The binder covers a helical surface on a glyoxalase from Actinomycetes. One helix offers small alanines and nonpolar leucines among acidic side chains, and a short stretch of another adds an aspartate, a serine and a cysteine.

Target sequence: MTSFAAVSVVTHDMAAAIDFYSCLGLRLASGGPTDDHVEFDGEGVRLMLDTETLISQLDPTWRRPTGGHAIALAFQCSAPAEVDALFEALTTLGAKAKQQPWNAFWGQRYASVLDMDGNQVDLFCPL

Starting binder, a nanobody of 113 residues: DVQLQASGGGSVQAGGSLRLSCVASQNINSLYGIGWYRQVPGSQRERVALIIMSRLLYAGSVEGRFTISRDNAKNSIYLQMNNLKPEDSAVYYCRALSLGSYWGQGTQVTVSS

Modelled complex:
Amino acid sequence: MTSFAAVSVVTHDMAAAIDFYSCLGLRLASGGPTDDHVEFDGEGVRLMLDTETLISQLDPTWRRPTGGHAIALAFQCSAPAEVDALFEALTTLGAKAKQQPWNAFWGQRYASVLDMDGNQVDLFCPL
Amino acid sequence: DVQLQASGGGSVQAGGSLRLSCVASQNINSLYGIGWYRQVPGSQRERVALIIMSRLLYAGSVEGRFTISRDNAKNSIYLQMNNLKPEDSAVYYCRALSLGSYWGQGTQVTVSS
Repeated sequence: MTSFAAVSVVTHDMAAAIDFYSCLGLRLASGGPTDDHVEFDGEGVRLMLDTETLISQLDPTWRRPTGGHAIALAFQCSAPAEVDALFEALTTLGAKAKQQPWNAFWGQRYASVLDMDGNQVDLFCPL
Repeated sequence: DVQLQASGGGSVQAGGSLRLSCVASQNINSLYGIGWYRQVPGSQRERVALIIMSRLLYAGSVEGRFTISRDNAKNSIYLQMNNLKPEDSAVYYCRALSLGSYWGQGTQVTVSS
């Protein structure tokens, strides 16, 4: 049986990426800010971080994507007010705000940021 | 909920110093952030100093004069305010970010010229 095991993010700044994903509550399972590969435990899915240096060595044709975001990572908060608090924490750490917290018409408190590498990360909690 | 107890306000002449303290009801390492805000009557609260994920951030107007610090054993943060100016007169609030935003009671700082 195959299973959905992990998501991998390519980062230009491992230390900054670790700070961002640790703030989201993921537990650092292996590696650190000076390593080329780091793993976080999530509930049932791992988040992996690889440096651009490592990925470019494995695939010399790799280029950082441009244009619109095709994928977003979504994190569920424990309460609607936590969406706002976590949004503030992440943007204070340097993440770009994409969508200020709001009560979305589909019944969630919702916000969006970009991680330190420009990837979309959404925060939400059912209302 | 995070409960915050701020203290250390008072009156001082310009050029003087004060040290504010804030005691949190839970381990401050489990918070997203904790720090100090201030408010002059008729204005919005403004961020003065913040500890967030082991980083220290200061408002430009206080950089070099104020120092935020923490004592994890006492679940406390401090704001050392040096070279105080009349413009620093405000009510100072301790604030924590966690499962929401939590505020302590204010402590008045008054700097006379």

Residues are numbered sequentially along each chain, not by an antibody scheme. Every structure and binding effect here is predicted by computer, and none is measured in a laboratory.

At the start, the binder's Y32 in CDR1, and its L97 and L99 in CDR3, lie against the target helix that includes A81 through L93. The binder's I52 and M53 in CDR2 cover the end of that helix, with M53 also reaching target S22 and C23. Binder R55 forms a salt bridge with target D19, while binder R95 and framework Y37 both engage target E88. Each variant is built on the current lead and compared with it. Substitutions are always in the binder.

Variant 1 makes L97P and G100R in CDR3, and is predicted to destabilize the complex severely. L97 normally rests on target A85 and E88, while G100 only grazes A81 and A85. The variant has no reliable placement, so its contacts are unknown. Proline may distort the loop, or arginine may crowd it. The starting design remains the lead.

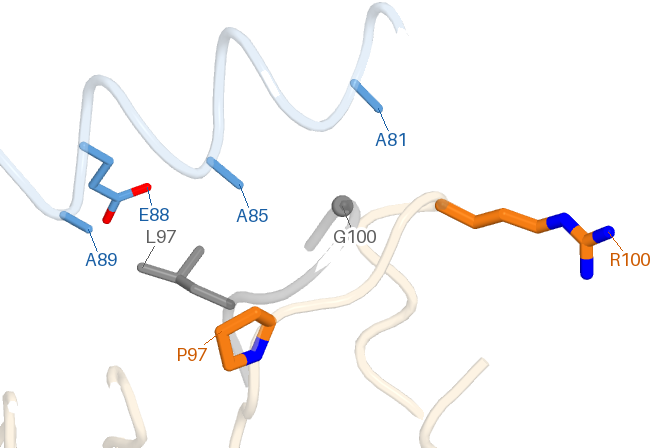
L97P and G100R overlaid on the earlier pose near target A81, A85, E88 and A89, with old side chains gray, new ones orange and target residues blue. Here and below, any dashes link polar atoms that lie close in one sampled model; the description keeps to bonds found in a majority of the models.

Variant 2 pairs Y32D in CDR1 with S98Q in CDR3, and comes out far behind in the prediction. Y32 lies against target C23, E82, L86 and A89 and hydrogen-bonds to E82, whereas S98 makes little contact. No dependable complex emerges. Trading a broad ring for a negative charge beside a glutamate is a likely cause, though S98Q may contribute.

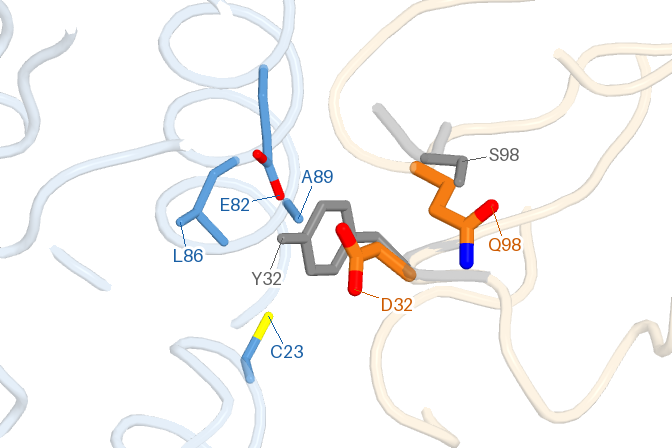
Y32D and S98Q overlaid on the earlier pose, with target C23, E82, L86 and A89.

Variant 3 introduces S98A and L99A in CDR3, a pair predicted to be helpful. Binder position 98 still just brushes target E82 and A85. Position 99 loses its packing on E82 but keeps its backbone-to-backbone hydrogen bond to it, which needs no large side chain. The contacts do not explain the gain. Both alanines enter the current lead.

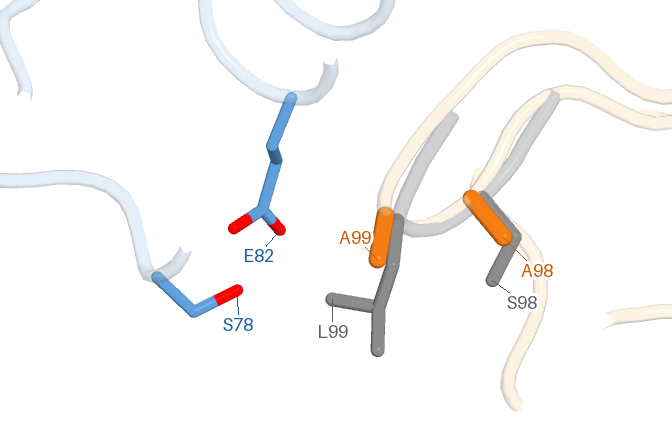
S98A and L99A beside target S78 and E82.

Variant 4 combines N29D and G33F in CDR1 with A99P in CDR3, and is predicted to boost binding. Position 29 stays clear of the target. Where glycine made no steady contact, F33 lays a ring on target E88, A89 and T92. Proline lacks an amide hydrogen, and the backbone bond to E82 disappears. Elsewhere, binder Y32 gains contact with A85, and binder S54 hydrogen-bonds to D19. The added ring is a plausible source of the gain, but its effect is not isolated. All three substitutions are carried forward.

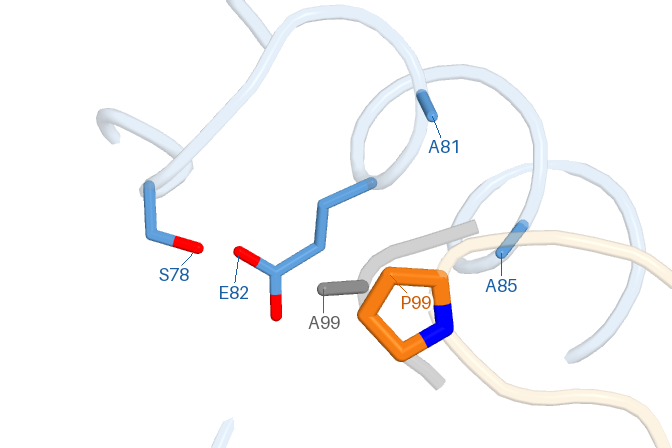
A99P with target S78, A81, E82 and A85.

With Y32L in CDR1 and R55M in CDR2, variant 5 is predicted to be very harmful. In the current lead, Y32 hydrogen-bonds to target E82 and covers E82, A85, L86 and A89, while R55 now bonds to the backbone of L93. The variant's position is uncertain, but neither nonpolar replacement could supply those side-chain hydrogen bonds. The lead is unchanged.

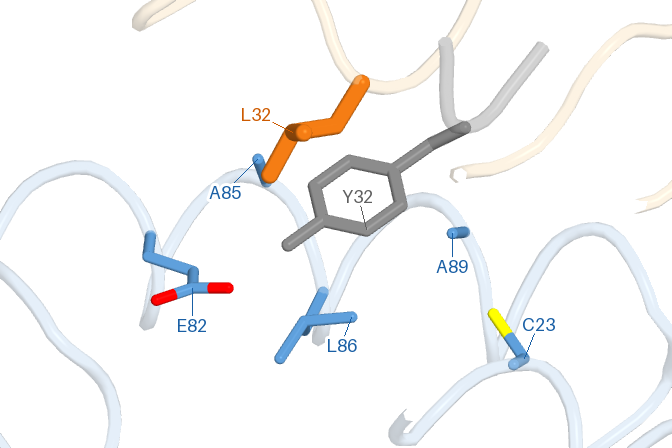
Y32L among target C23, E82, A85, L86 and A89.

Variant 6 carries F33T in CDR1 and I52V in CDR2, and falls well behind in the prediction. F33 and I52 share target A89 and T92, with I52 also touching L93. No trustworthy arrangement is found. Both replacements are smaller, so together they may leave this stretch of helix poorly covered.

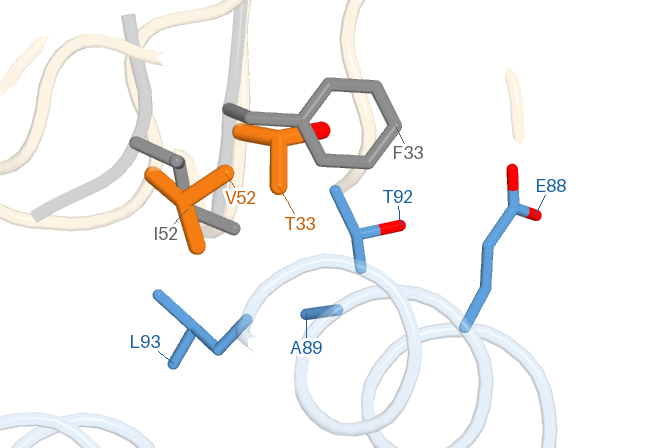
F33T and I52V with target E88, A89, T92 and L93.

Variant 7, M53Q in CDR2 plus P99A in CDR3, is predicted to stabilize the complex. Glutamine keeps methionine's contacts with target S22, C23 and L93 and adds D19. Its similar length and polar tip may suit this partly polar corner. A99 now sits against E82, which proline only skimmed, and binder S54 gains a backbone hydrogen bond to D19. The credit cannot be divided, and this variant becomes the current lead.

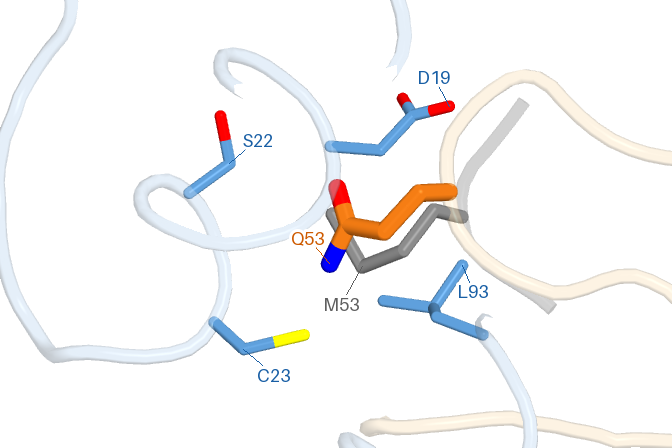
M53Q with target D19, S22, C23 and L93.

Variant 8 brings S30K in CDR1 together with A99L and G100S in CDR3, and is predicted to be harmless, with no clear benefit. K30 comes only into faint contact with target E82, L99 rests on E82 as alanine does, and S100 loses glycine's light touch on A85. Binder L57 gains T92 while binder L97 loses A89, changes that may offset each other. The substitutions are not kept.

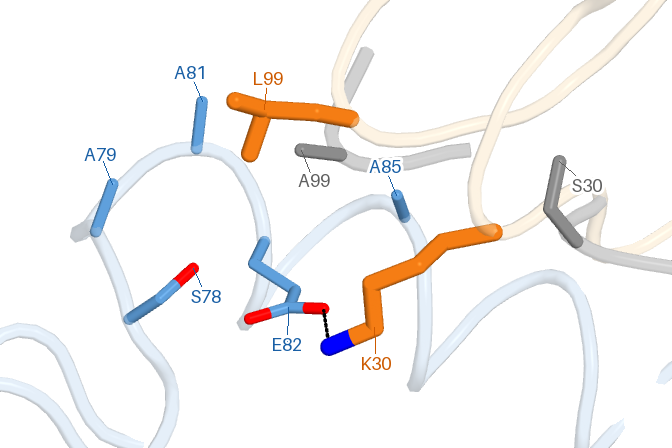
S30K and A99L near target S78, A79, A81, E82 and A85.

Variant 9 joins Y32D to L97P, and is predicted to diminish binding sharply. In the lead, both binder residues cover target A85 and A89, and Y32 supplies its hydrogen bond to E82. The variant finds no convincing fit. Small alanines let large side chains approach a helix closely, and losing two such side chains probably strips the center of the interface.

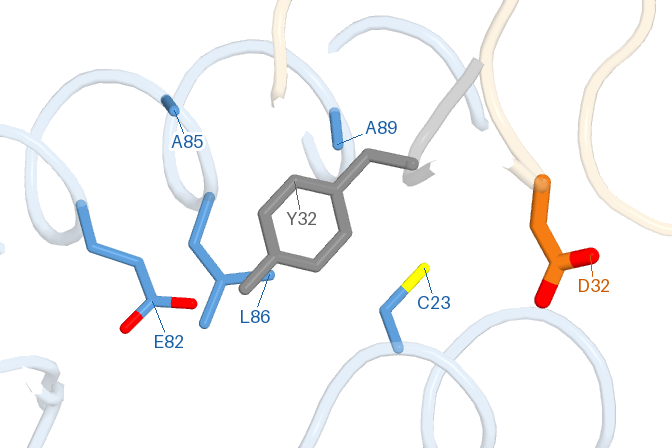
Y32D overlaid on the earlier pose, with target C23, E82, A85, L86 and A89.

Variant 10 has L50D in CDR2 and A99V in CDR3, and comes out behind in the prediction. L50's slight contact with target T92 vanishes, although V99 adds A81 to its contact with E82 and binder L57 reaches T92. More contact is therefore no guarantee of improvement. An extra negative charge near an acidic surface, or a branched residue in the loop, could be the cost.

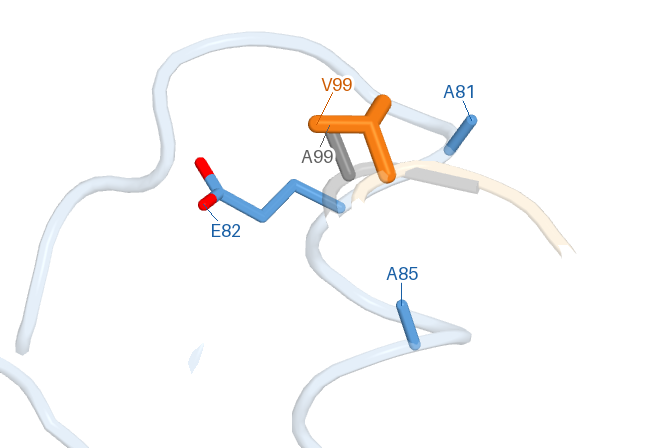
A99V with target A81, E82 and A85.

In variant 11, I52F in CDR2 and A99M in CDR3 are predicted to be strongly harmful. F52 keeps target A89, T92 and L93 and adds C23, M99 adds A81, and binder R55 regains its salt bridge to D19. However, binder F33 loses A89, and binder Q53 loses D19 and C23. The larger ring at 52 seems to displace its neighbors, though the methionine cannot be cleared of blame.

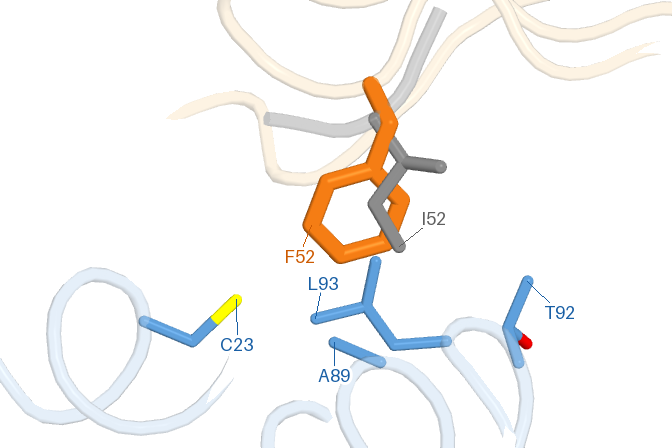
I52F with target C23, A89, T92 and L93.

Variant 12 couples F33T with A99H, and is predicted to destabilize the complex greatly. In the current lead, F33 covers target E88 and A89, and A99 touches E82. The variant cannot be placed with confidence. This second large setback involving F33T suggests that threonine is too small to replace the ring, although histidine may also fit badly.

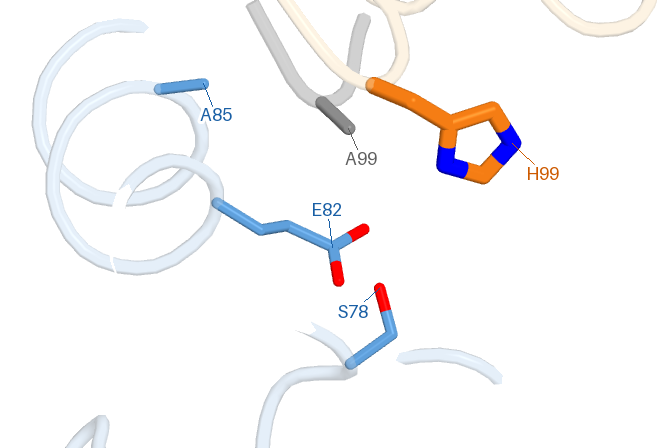
A99H overlaid on the earlier pose, with target S78, E82 and A85.

Variant 13 contains Y32S, L97V and A99L, and lands far behind in the prediction. Its binding geometry is unresolved. Since A99L is tolerated in variant 8, suspicion falls on the other two substitutions, which shorten the side chains covering target A85 and A89. Serine keeps a hydroxyl but probably cannot reach E82 as tyrosine does.

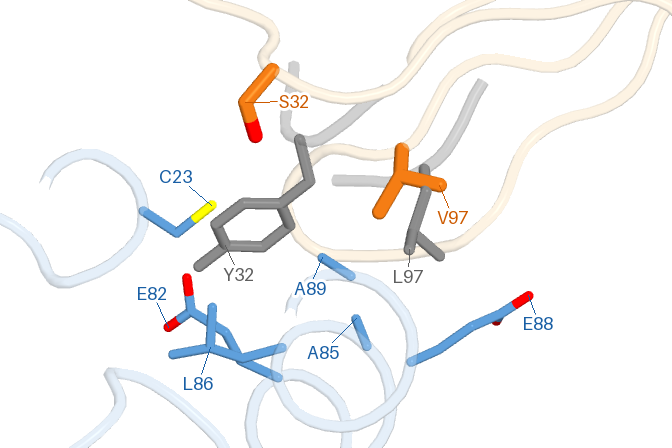
Y32S and L97V overlaid on the earlier pose, with target C23, E82, A85, L86, E88 and A89.

Variant 14 makes Q53A in CDR2 and A98S in CDR3, and is predicted to diminish binding. A53 retains only target D19, giving up S22, C23 and L93, while S98 lightly touches E82 as well as A85. Binder Y32 also loses its hydrogen bond to E82 and its packing on E82 and A85. Position 53 appears to need length to span the two helices, though the return to S98 may matter too.

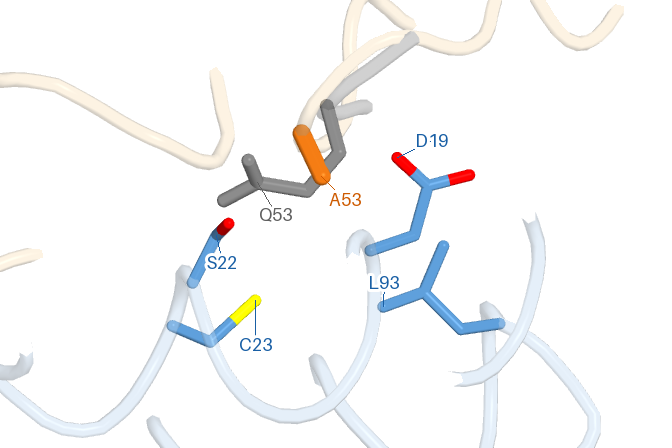
Q53A with target D19, S22, C23 and L93.

For variant 15, with I52L and L97P, the prediction is a steep drop in binding. No settled pose replaces the contacts of I52 with target A89, T92 and L93, or of L97 with A85, E88 and A89. Every variant containing L97P so far fares very poorly, so this result says little about the subtler change of branching at 52.

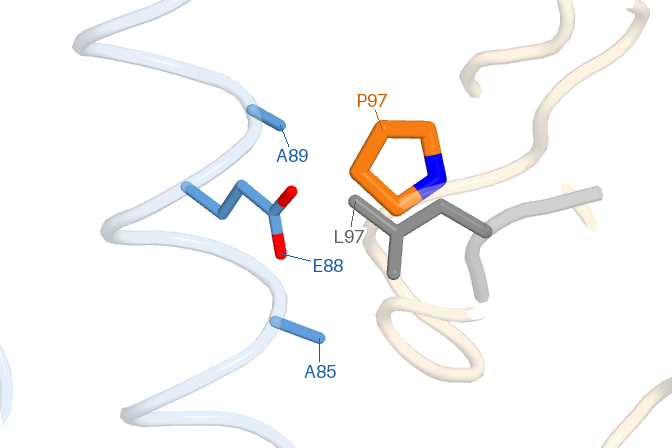
L97P with target A85, E88 and A89.

Variant 16 pairs S54N in CDR2 with L97I in CDR3, and is predicted to be highly harmful. S54 bonds to target D19 through both its backbone and its side chain, and L97 fits against A85, E88 and A89. The variant has no credible docked structure. Asparagine is still polar and isoleucine still nonpolar, which suggests that exact shape matters at one or both positions.

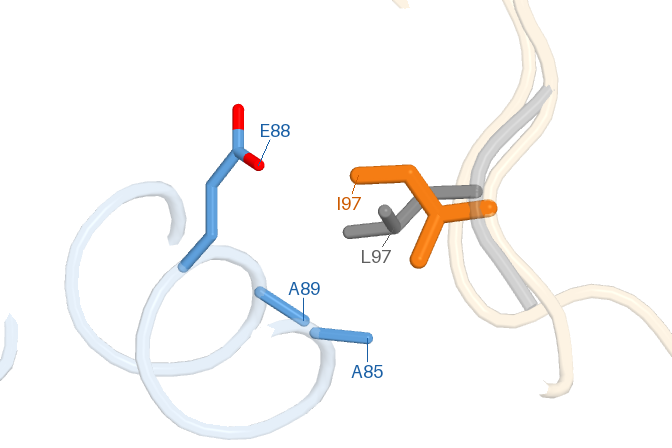
L97I overlaid on the earlier pose, with target A85, E88 and A89.

Variant 17 changes adjacent CDR1 residues, Y32L and F33Y, and comes out a long way behind in the prediction. The two original rings jointly cover the target helix from E82 to A89, and the variant's orientation is undetermined. As in variant 5, leucine cannot make tyrosine's hydrogen bond to E82. The added hydroxyl at 33 could also be unwelcome near E88.

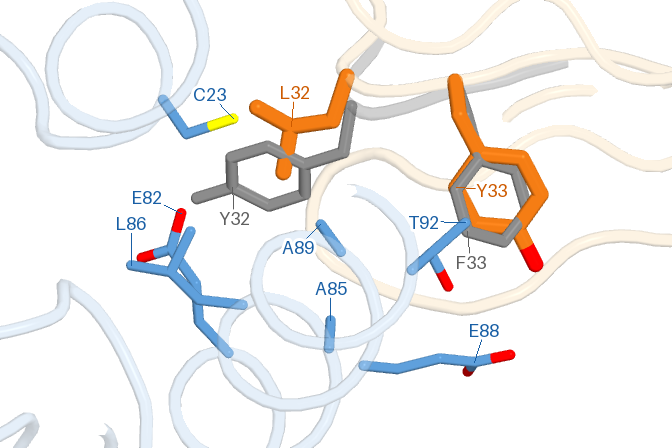
Y32L and F33Y overlaid on the earlier pose, with target C23, E82, A85, L86, E88, A89 and T92.

The best design overall is variant 7, which differs from the start by N29D, G33F, M53Q, S98A and L99A. It comes out far ahead of the start in the prediction, and its interface is modelled with confidence.

Final binder sequence: DVQLQASGGGSVQAGGSLRLSCVASQNIDSLYFIGWYRQVPGSQRERVALIIQSRLLYAGSVEGRFTISRDNAKNSIYLQMNNLKPEDSAVYYCRALAAGSYWGQGTQVTVSS

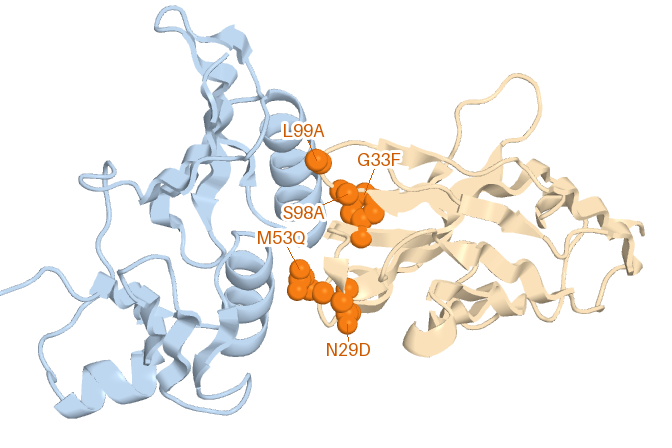
The whole final complex, with the target pale blue, the binder pale orange and side chains that differ from the start as orange spheres.

The predictions favor a binder that surrounds target A85 and A89 with large, well-fitted side chains: tyrosine at 32, which also hydrogen-bonds to E82, phenylalanine at 33 and leucine at 97. Isoleucine at 52 continues that cover over T92 and L93. The polar margins are met by a long glutamine at 53, a small serine at 54 bonding to D19, and arginine at 95 pairing with E88, although that arginine is never varied. Alanine serves at 98 and 99, and 99 can accept other residues.

The predictions weigh against shrinking the central side chains, putting proline at 97, enlarging 52, or placing aspartate at 32 or 50 near this acidic face. Even conservative replacements appear risky at the core. Because every variant changes several residues at once, these preferences are inferences from combinations.